# Substitutions in a minibinder against a thiol:disulfide interchange protein

The target was a thiol:disulfide interchange protein from a Gammaproteobacteria bacterium.

Target sequence: MQKSSKSLVKSIIFMSIFLLASKNIYSNDVSDSKVNFLQKRMTEIFPTIKYDKIKKTPIENIYEIHYGGEIVYITEDGGYIFESGNLQKIEKEGKGYVFTNLTEGSAEQGRKNLLDKIPDSKLFVYGDSKKNYINVVTDIDCPYCRKFHKDIPVYLENNIKVRYLVFAIKTSAKKKVVSAWCSSDRNSAFSLLKSEEKIKSMNCENPINDHQEIISSIGVGSTPSIFLPDGSLILGYMSPEEIIEKIKN

Starting binder sequence: DDPRDRVYDVFEGLYEELRERKGDDADRYIAAIVQGFRRFVRERNLLAFRFFQRRLRRAGITLDEFLELIREFAPELYEYFRRLFDEFRRQE

The two are predicted to dock like this:
């Protein structure tokens, strides 16, 4: 009786632990171990690589790597890589077919997630709207970026906040942008730079290097680059009238 | 000036070349090329190298043409980048 009771209790505990452990271990181990394997594999194949993430695709043995705003596909064994191209989902709808670009969708969601995490306090911001905004990668030395900046009053009149990330590669340009950041009136100082005017040289703790890392992660194709609230990307200059229409739709 | 700023002279030269060929469309290529180059120099791996080359090709620029821009606008950097690019071309 005593042996049988202890054996039964151990059997019940073991069965319960086994059932919970086997489901969780199988699901988590398969997903985590393949991503962990590919993370190590990527660094082995491409020393010092800086990718943003590796995640599953709807294709069981194909993973996607987010790399500098582009998406690369790799097989789960790490033996084959697709360095470019689009993964399209094909679905039957009625008598026809609908194509969904999964590559562009993942890129847009990735950009939206990165941009949405940046507080206004880390950016040059014009306007205060909480619902209607755009993110803009800009460069003080870019003529089309200066043209875009002249449109700021139109965005403000339409209650659209403009959030600038500043692309700066020259040391002299970076020093000017830092000086504008450190000014008592950041927006006035930054607007002077956009007009190619001198500003007082200043230095302080600033996020301008963080801007470069974020820009690298979202993948800038041009300056200006305009990111709508949904993470969709407009390469180059577009008039404020066209941008406003796209936001409304 | 910071020696890394000399590479910007090369990119200004590239931008003017693209403007000549493509007019206002030049703006669609230059930022991607600059970022691809900077990533390649930082990472020094074959994937970063291929992505930089692809960004050049999208703009109609060969790697050798880019090296000639280095020779023209930042000649003190030419031998360094020639050797670096040759190293990665051999792995292809």
């Amino acid at each position: 009786m005593q042996k049988s009771s202890k054996s039964l209790v151990k059997s019940i505990i073991f069965m319960s632990i086994f059932l919970l452990a086997s489901k969780n271990i199988y699901s988590n181990d398969v997903s985590d171990s393949k991503v962990n394997f590919l993370q190590k594999r990527m660094t082995e194949i491409f020393p010092t690589i800086k990718y943003d993430k590796i995640k599953k695709t709807p294709i069981e043995n194909i993973y996607e790597i987010h790399y500098g705003g582009e998406i690369v596909y790799i097989t789960e064994d790490g033996g084959y890589i697709f360095e470019s191209g689009n993964l399209q989902k094909i679905e039957k709808e009625g008598k026809g077919y609908v194509f969904t670009n999964l590559t562009e969708g993942s890129a847009e969601q990735g950009r939206k997630n990165l941009l949405d995490k940046i507080p206004d306090s880390k950016l040059f911001v014009y306007g205060d709207s909480k619902k209607n905004y755009i993110n803009v990668v800009t460069d003080i030395d870019c003529p089309y970026c200066r043209k875009f900046h002249k449109d700021i009053p139109v965005y403000l009149e339409n209650n659209i906040k403009v959030r600038y990330l500043v692309f700066a590669i020259k040391t002299s340009a970076k020093k000017k942008v830092v000086s504008a950041w450190c000014s008592s009136d950041r927006n006035s100082a930054f607007s002077l730079l956009k007009s190619e005017e001198k500003i007082k040289s200043m230095n302080c703790e600033n996020p301008i290097n963080d801007h470069q890392e974020i820009i690298s992660s979202i993948g800038v194709g041009s300056t200006p680059s305009i990111f709508l609230p949904d993470g969709s990307l407009i390469l180059g200059y577009m008039s404020p009238e066209e941008i406003i229409e796209k936001i409304k739709n | 000036d910071d020696p890394r700023d000399r590479v910007y002279d090369v990119f200004e030269g590239l931008y003017e070349e693209l403007r000549e060929r493509k007019g206002d469309d030049a703006d669609r290529y230059i930022a991607a090329i600059v970022q691809g180059f900077r990533r390649f120099v930082r990472e020094r791996n074959l994937l970063a190298f291929r992505f930089f080359q692809r960004r050049l090709r999208r703009a109609g620029i060969t790697l050798d043409e880019f090296l000639e821009l280095i020779r023209e606008f930042a000649p003190e950097l030419y031998e360094y980048f020639r050797r670096l690019f040759d190293e990665f071309r051999r792995q292809e």

All structures and binding outcomes here were computed, and none was tested experimentally.

## Helix 2 and its flanking loops

The first mutant was Phe11→Ala + Arg28→Gln + Asn45→His. Binder Phe11 had no lasting contact, Arg28 grazed target Gly221, Ser222 and Leu235, and loop residue Asn45 rested on target Phe46. The predicted effect on binding was favorable, and this became the baseline. His45 kept Phe46, reached target Ile49 and hydrogen-bonded to target Tyr67. A ring that can also hydrogen-bond plausibly suited this aromatic patch, although no substitution was tested alone.

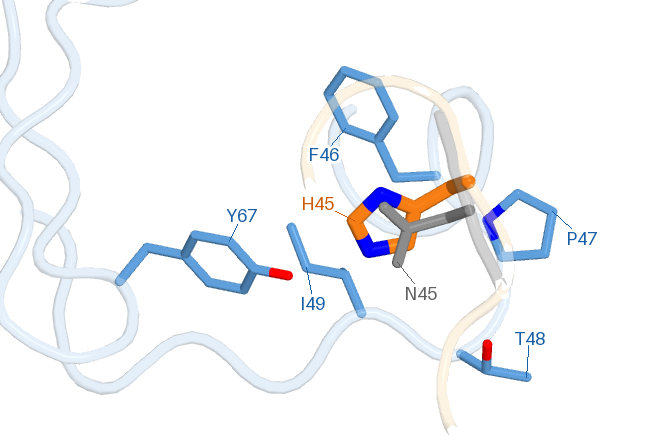
Asn45→His near target Phe46, Ile49 and Tyr67, with the old side chain gray, the new one orange and target residues blue. Only one of the repeated predictions is pictured each time, with dashes for its possible hydrogen bonds; only those that persist from model to model count as bonds in the text.

Next came Gln35→Arg + Glu43→Asn + His45→Asn. Binder Gln35 touched target Phe167 and the Val220 backbone, while Glu43 and His45 both hydrogen-bonded to target Tyr67. There was reason to expect far weaker binding. No reliable complex emerged, perhaps because both bonds to Tyr67 were disturbed together.

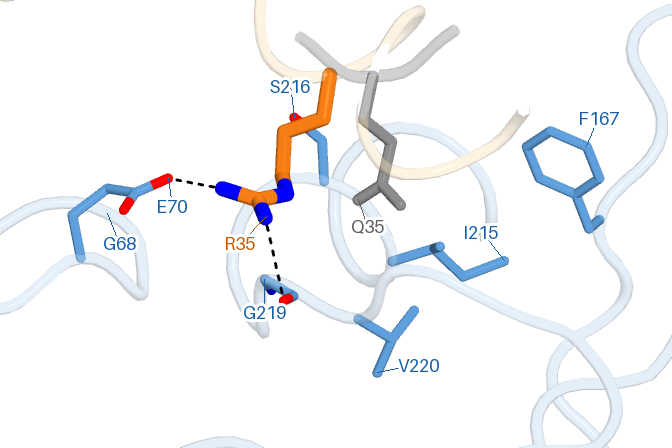
Gln35→Arg near target Phe167, Ser216 and Val220.

In Tyr29→Gln + Ala32→Glu + Arg55→Gln, binder Tyr29 had brushed target Gly221, Ala32 had sat against it, and Arg55 had formed a salt bridge with target Glu70. The modelled hold was far looser, with no dependable placement. Glutamate may have crowded Gly221, and glutamine could not preserve the charge pair.

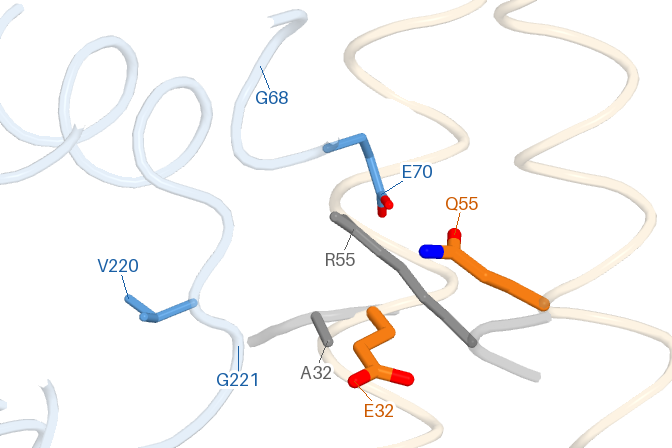
Ala32→Glu and Arg55→Gln near target Glu70 and Gly221.

Arg19→Met + Leu77→Asp altered binder helices 1 and 5. Arg19 had leaned on target Pro143, whereas Leu77 had no persistent contact. The predicted effect was strongly detrimental. Neither new residue engaged the target, binder Asp24 left target Tyr144, and Asp27 left target Cys142 and Thr223. A charge replacing leucine may also have unsettled the binder's fold.

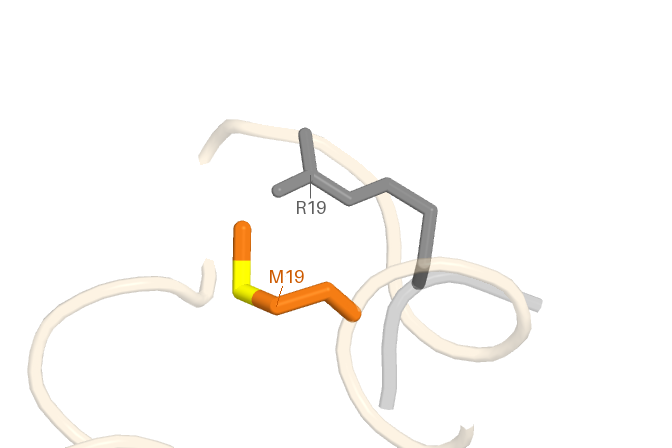
Arg19→Met, with the old binder laid onto the new pose and no target residue close enough to draw.

## The surface around target Tyr67 and Glu70

Asp25→Glu + Leu47→Thr + Arg55→Tyr followed. Binder Asp25 skimmed target Tyr144, Leu47 nestled against target Phe46, Tyr67 and Glu83, and Arg55 paired with Glu70. Much weaker binding was expected, and the binder could not be placed with confidence. Threonine probably covered the aromatic patch poorly, while tyrosine offered Glu70 no countercharge.

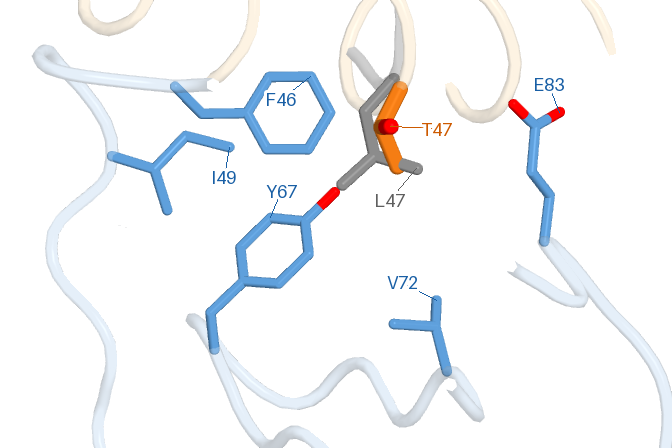
Leu47→Thr near target Phe46, Tyr67 and Glu83.

The next mutant was Asp24→Glu + Glu43→Ser + Ala48→Leu. Binder Asp24 touched target Pro143 and Tyr144, Glu43 lay along target Ile49, Lys50 and Tyr67, and Ala48 just reached Tyr67. The computed hold loosened greatly, leaving the pose uncertain. Serine may have been too short to replace Glu43, or leucine too bulky beside Tyr67.

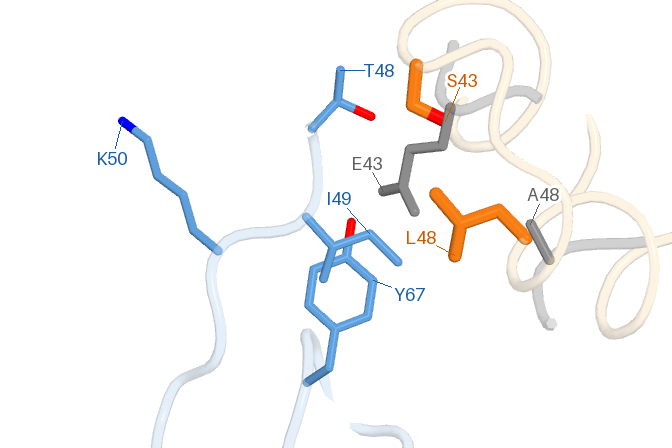
Glu43→Ser and Ala48→Leu near target Ile49, Lys50 and Tyr67.

Asp24→Glu recurred in Asp24→Glu + Arg39→Tyr + Phe51→Tyr. Binder Arg39 had hydrogen-bonded to target Lys50 and Ser216, and Phe51 had covered target Tyr67, Glu70, Val72 and Glu83. The predicted effect was severely detrimental, with no trustworthy complex. Tyrosine probably could not reproduce arginine's bridge between two distant stretches of the target's sequence.

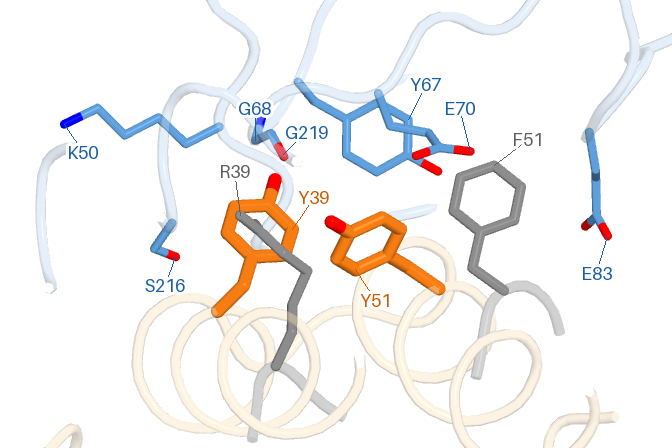
Arg39→Tyr and Phe51→Tyr near target Lys50, Tyr67, Glu70 and Ser216.

Gln35→Arg + Glu43→Asp + Arg54→Lys revisited the binder's links to target Val220 and Tyr67, along with Arg54's salt bridge to target Glu70. Binding was expected to be far weaker, and no convincing pose was found. Positions 43 and 54 kept their charges, so shorter reach may have mattered, though Arg35 was an equally plausible cause.

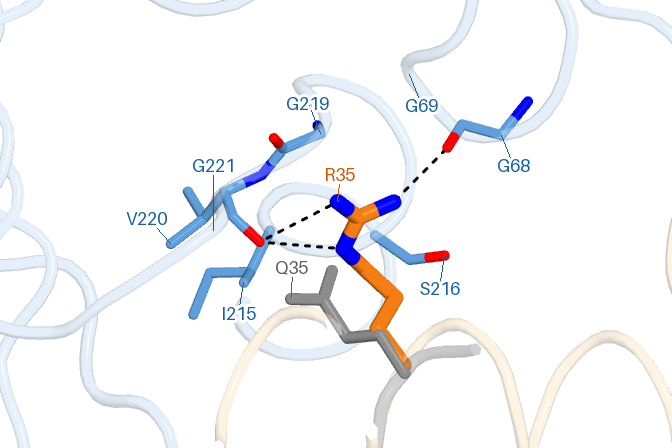
Gln35→Arg near target Ser216, Gly219 and Val220.

Gln35→Asp + Phe51→Met replaced the binder's amide beside target Phe167 and Val220, and its ring over target Tyr67 and Val72. The modelled hold was about unchanged, so the baseline stayed. Asp35 hydrogen-bonded to target Ser216, and Met51 lay along target Tyr67, Gly68 and Glu70, suggesting that a ring was dispensable there. Binder Asp24 and Asp27 lost the same contacts as with Arg19→Met + Leu77→Asp, so those losses alone hardly explained that earlier drop.

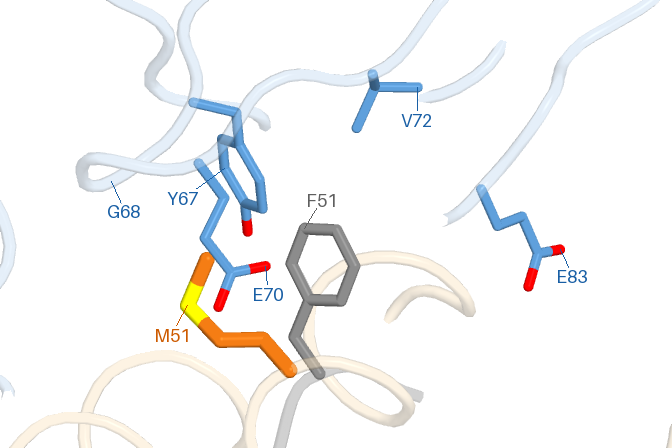
Phe51→Met near target Tyr67, Gly68 and Glu70.

Tyr29→Ile + Phe51→Tyr + Arg55→Asn changed binder residues that touched target Gly221, Tyr67 and Glu70, respectively. The predicted effect was highly unfavorable, and the complex was poorly defined. Removing Arg55's charge was again a possible cause, as was the added hydroxyl at position 51.

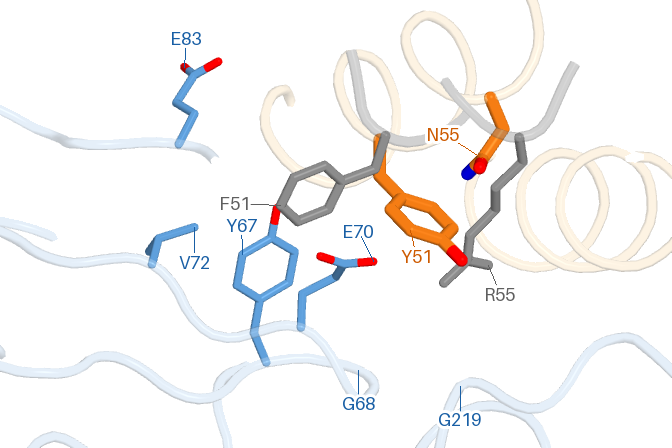
Phe51→Tyr and Arg55→Asn near target Tyr67, Glu70 and Val72.

## The target's Phe167–Lys170 stretch and Thr223 loop

In Tyr8→Arg + Glu12→Gln + Arg54→Ile, binder helix 1 residues Tyr8 and Glu12 had rested on target Ile169 and Lys170, while Arg54 had paired with target Glu70. There was reason to expect much weaker binding, with no credible placement. Helix 1 became more positive beside a target lysine and the Arg54 charge pair was removed, either of which could have hurt.

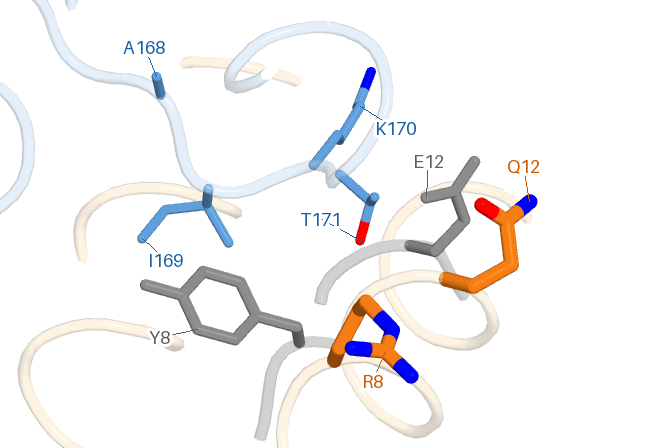
Tyr8→Arg and Glu12→Gln near target Ile169 and Lys170.

Asp27→Ile + Ala31→Tyr altered helix 2. Binder Asp27 touched target Cys142 and shared a backbone hydrogen bond with Thr223, while Ala31 sat against target Phe167 and Ser222. The computed hold was looser. Tyr31 spread widely, hydrogen-bonding to target Asp139 and Thr223, but Ile27 lost the backbone bond and binder Ala32 left target Gly221. The large ring may have propped the helix away, outweighing its new contacts.

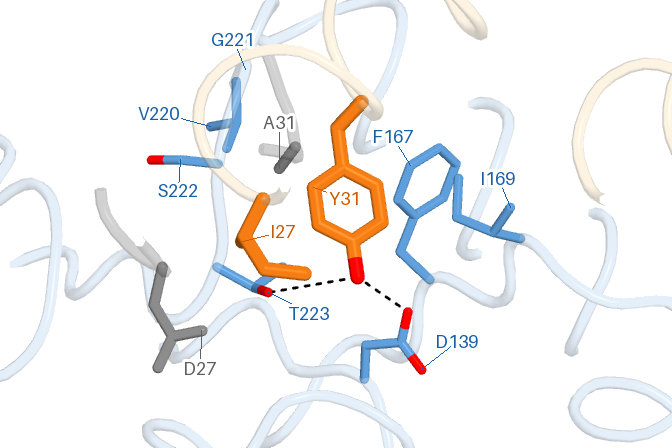
Ala31→Tyr and Asp27→Ile near target Asp139, Phe167 and Thr223.

## Along helix 2 and into helix 3

Ala31→Asp + Arg39→Pro + Glu43→Ala replaced binder residues contacting target Phe167, Ser216 and Tyr67, respectively. The predicted effect was sharply detrimental, and no reliable pose remained. Aspartate put a charge beside an aromatic ring, proline probably distorted the helix, and alanine lacked Glu43's side-chain hydrogen bond.

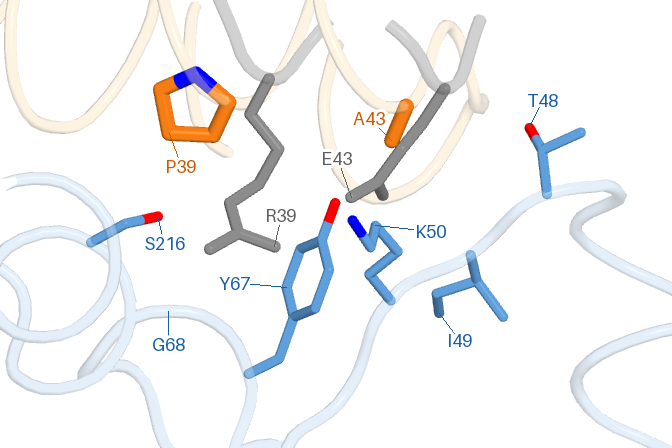
Glu43→Ala and Arg39→Pro near target Lys50, Tyr67 and Ser216, with the mutant laid onto the earlier pose.

In Val34→Leu + Phe51→Arg, binder Val34 had only grazed target Phe167 and Ile169, while Phe51 had covered the patch around target Tyr67 and Glu70. Stronger binding was expected, and this became the baseline. Leu34 settled against Phe167, and Arg51 gained a salt bridge to Glu70 and a hydrogen bond to Tyr67's backbone. Better filling and charge matching may both have contributed.

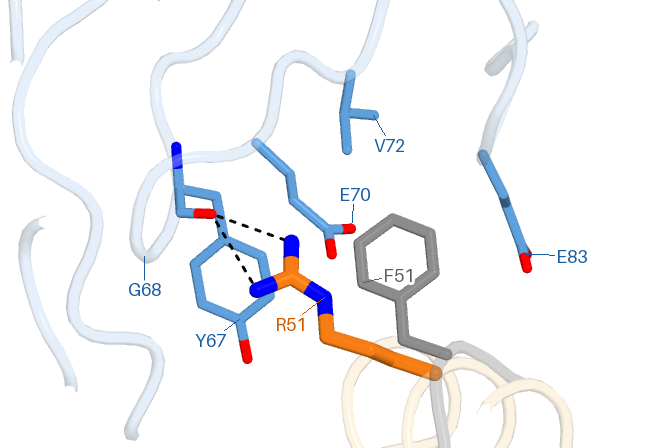
Phe51→Arg near target Tyr67, Gly68 and Glu70.

Asp24→Glu + Gln35→Glu + Arg42→Lys was built on that baseline. Binder Asp24 touched target Pro143 and Tyr144, Gln35 touched target Phe167 and hydrogen-bonded to Ser216, and Arg42 had no stable partner. The modelled hold was tighter, and the mutant was kept. Lys42 formed a salt bridge with target Glu213, a plausible source of the gain. Glu35 retained the Ser216 bond and met target Val220. Glu24 only brushed Tyr144, and its presence here suggested that it had not caused the earlier collapses by itself.

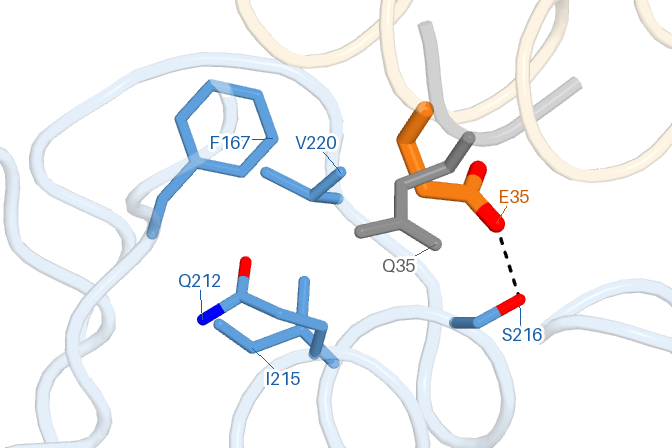
Gln35→Glu near target Phe167, Ser216 and Val220.

## What the target wants from a binder

That last mutant was the best overall, with a confidently modelled interface and far better predicted binding than the start. It carried Phe11→Ala + Asp24→Glu + Arg28→Gln + Val34→Leu + Gln35→Glu + Arg42→Lys + Asn45→His + Phe51→Arg.

Final binder sequence: DDPRDRVYDVAEGLYEELRERKGEDADQYIAAILEGFRRFVKERHLLAFRRFQRRLRRAGITLDEFLELIREFAPELYEYFRRLFDEFRRQE

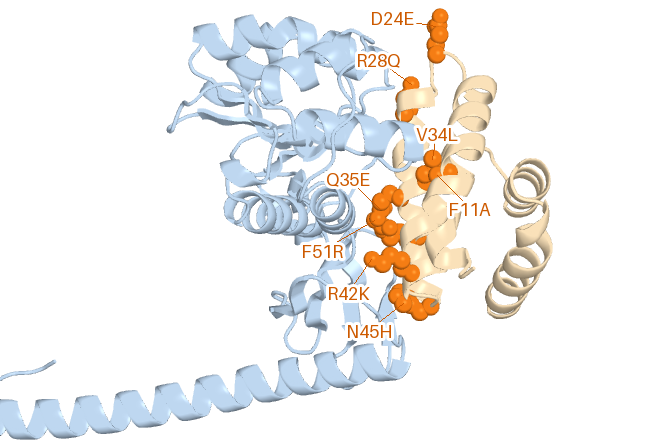
The final complex, with the target pale blue, the binder pale orange and side chains that differ from the start as orange spheres.

The predictions favored small binder residues at 31 and 32 against target Val220 and Gly221, with Asp27 bonded to the Thr223 backbone. Binder Tyr8 and Leu34 covered target Ile169, while His45 and Leu47 covered Phe46. Polar links came from binder Glu35 and Arg39 to target Ser216, and from Arg39, Glu43 and His45 to Tyr67. Positive side chains at binder 38, 42, 50, 51 and 54 suited target Glu213, Glu83 and Glu70, and acidic ones at 12 and 16 suited Lys170.

Because substitutions always came in groups, the cautions are tentative. The predictions argued against bulk or charge at binder 31 and 32, arginine at 35, tyrosine at 51, shortening Glu43, and replacing Arg39, Arg54 or Arg55.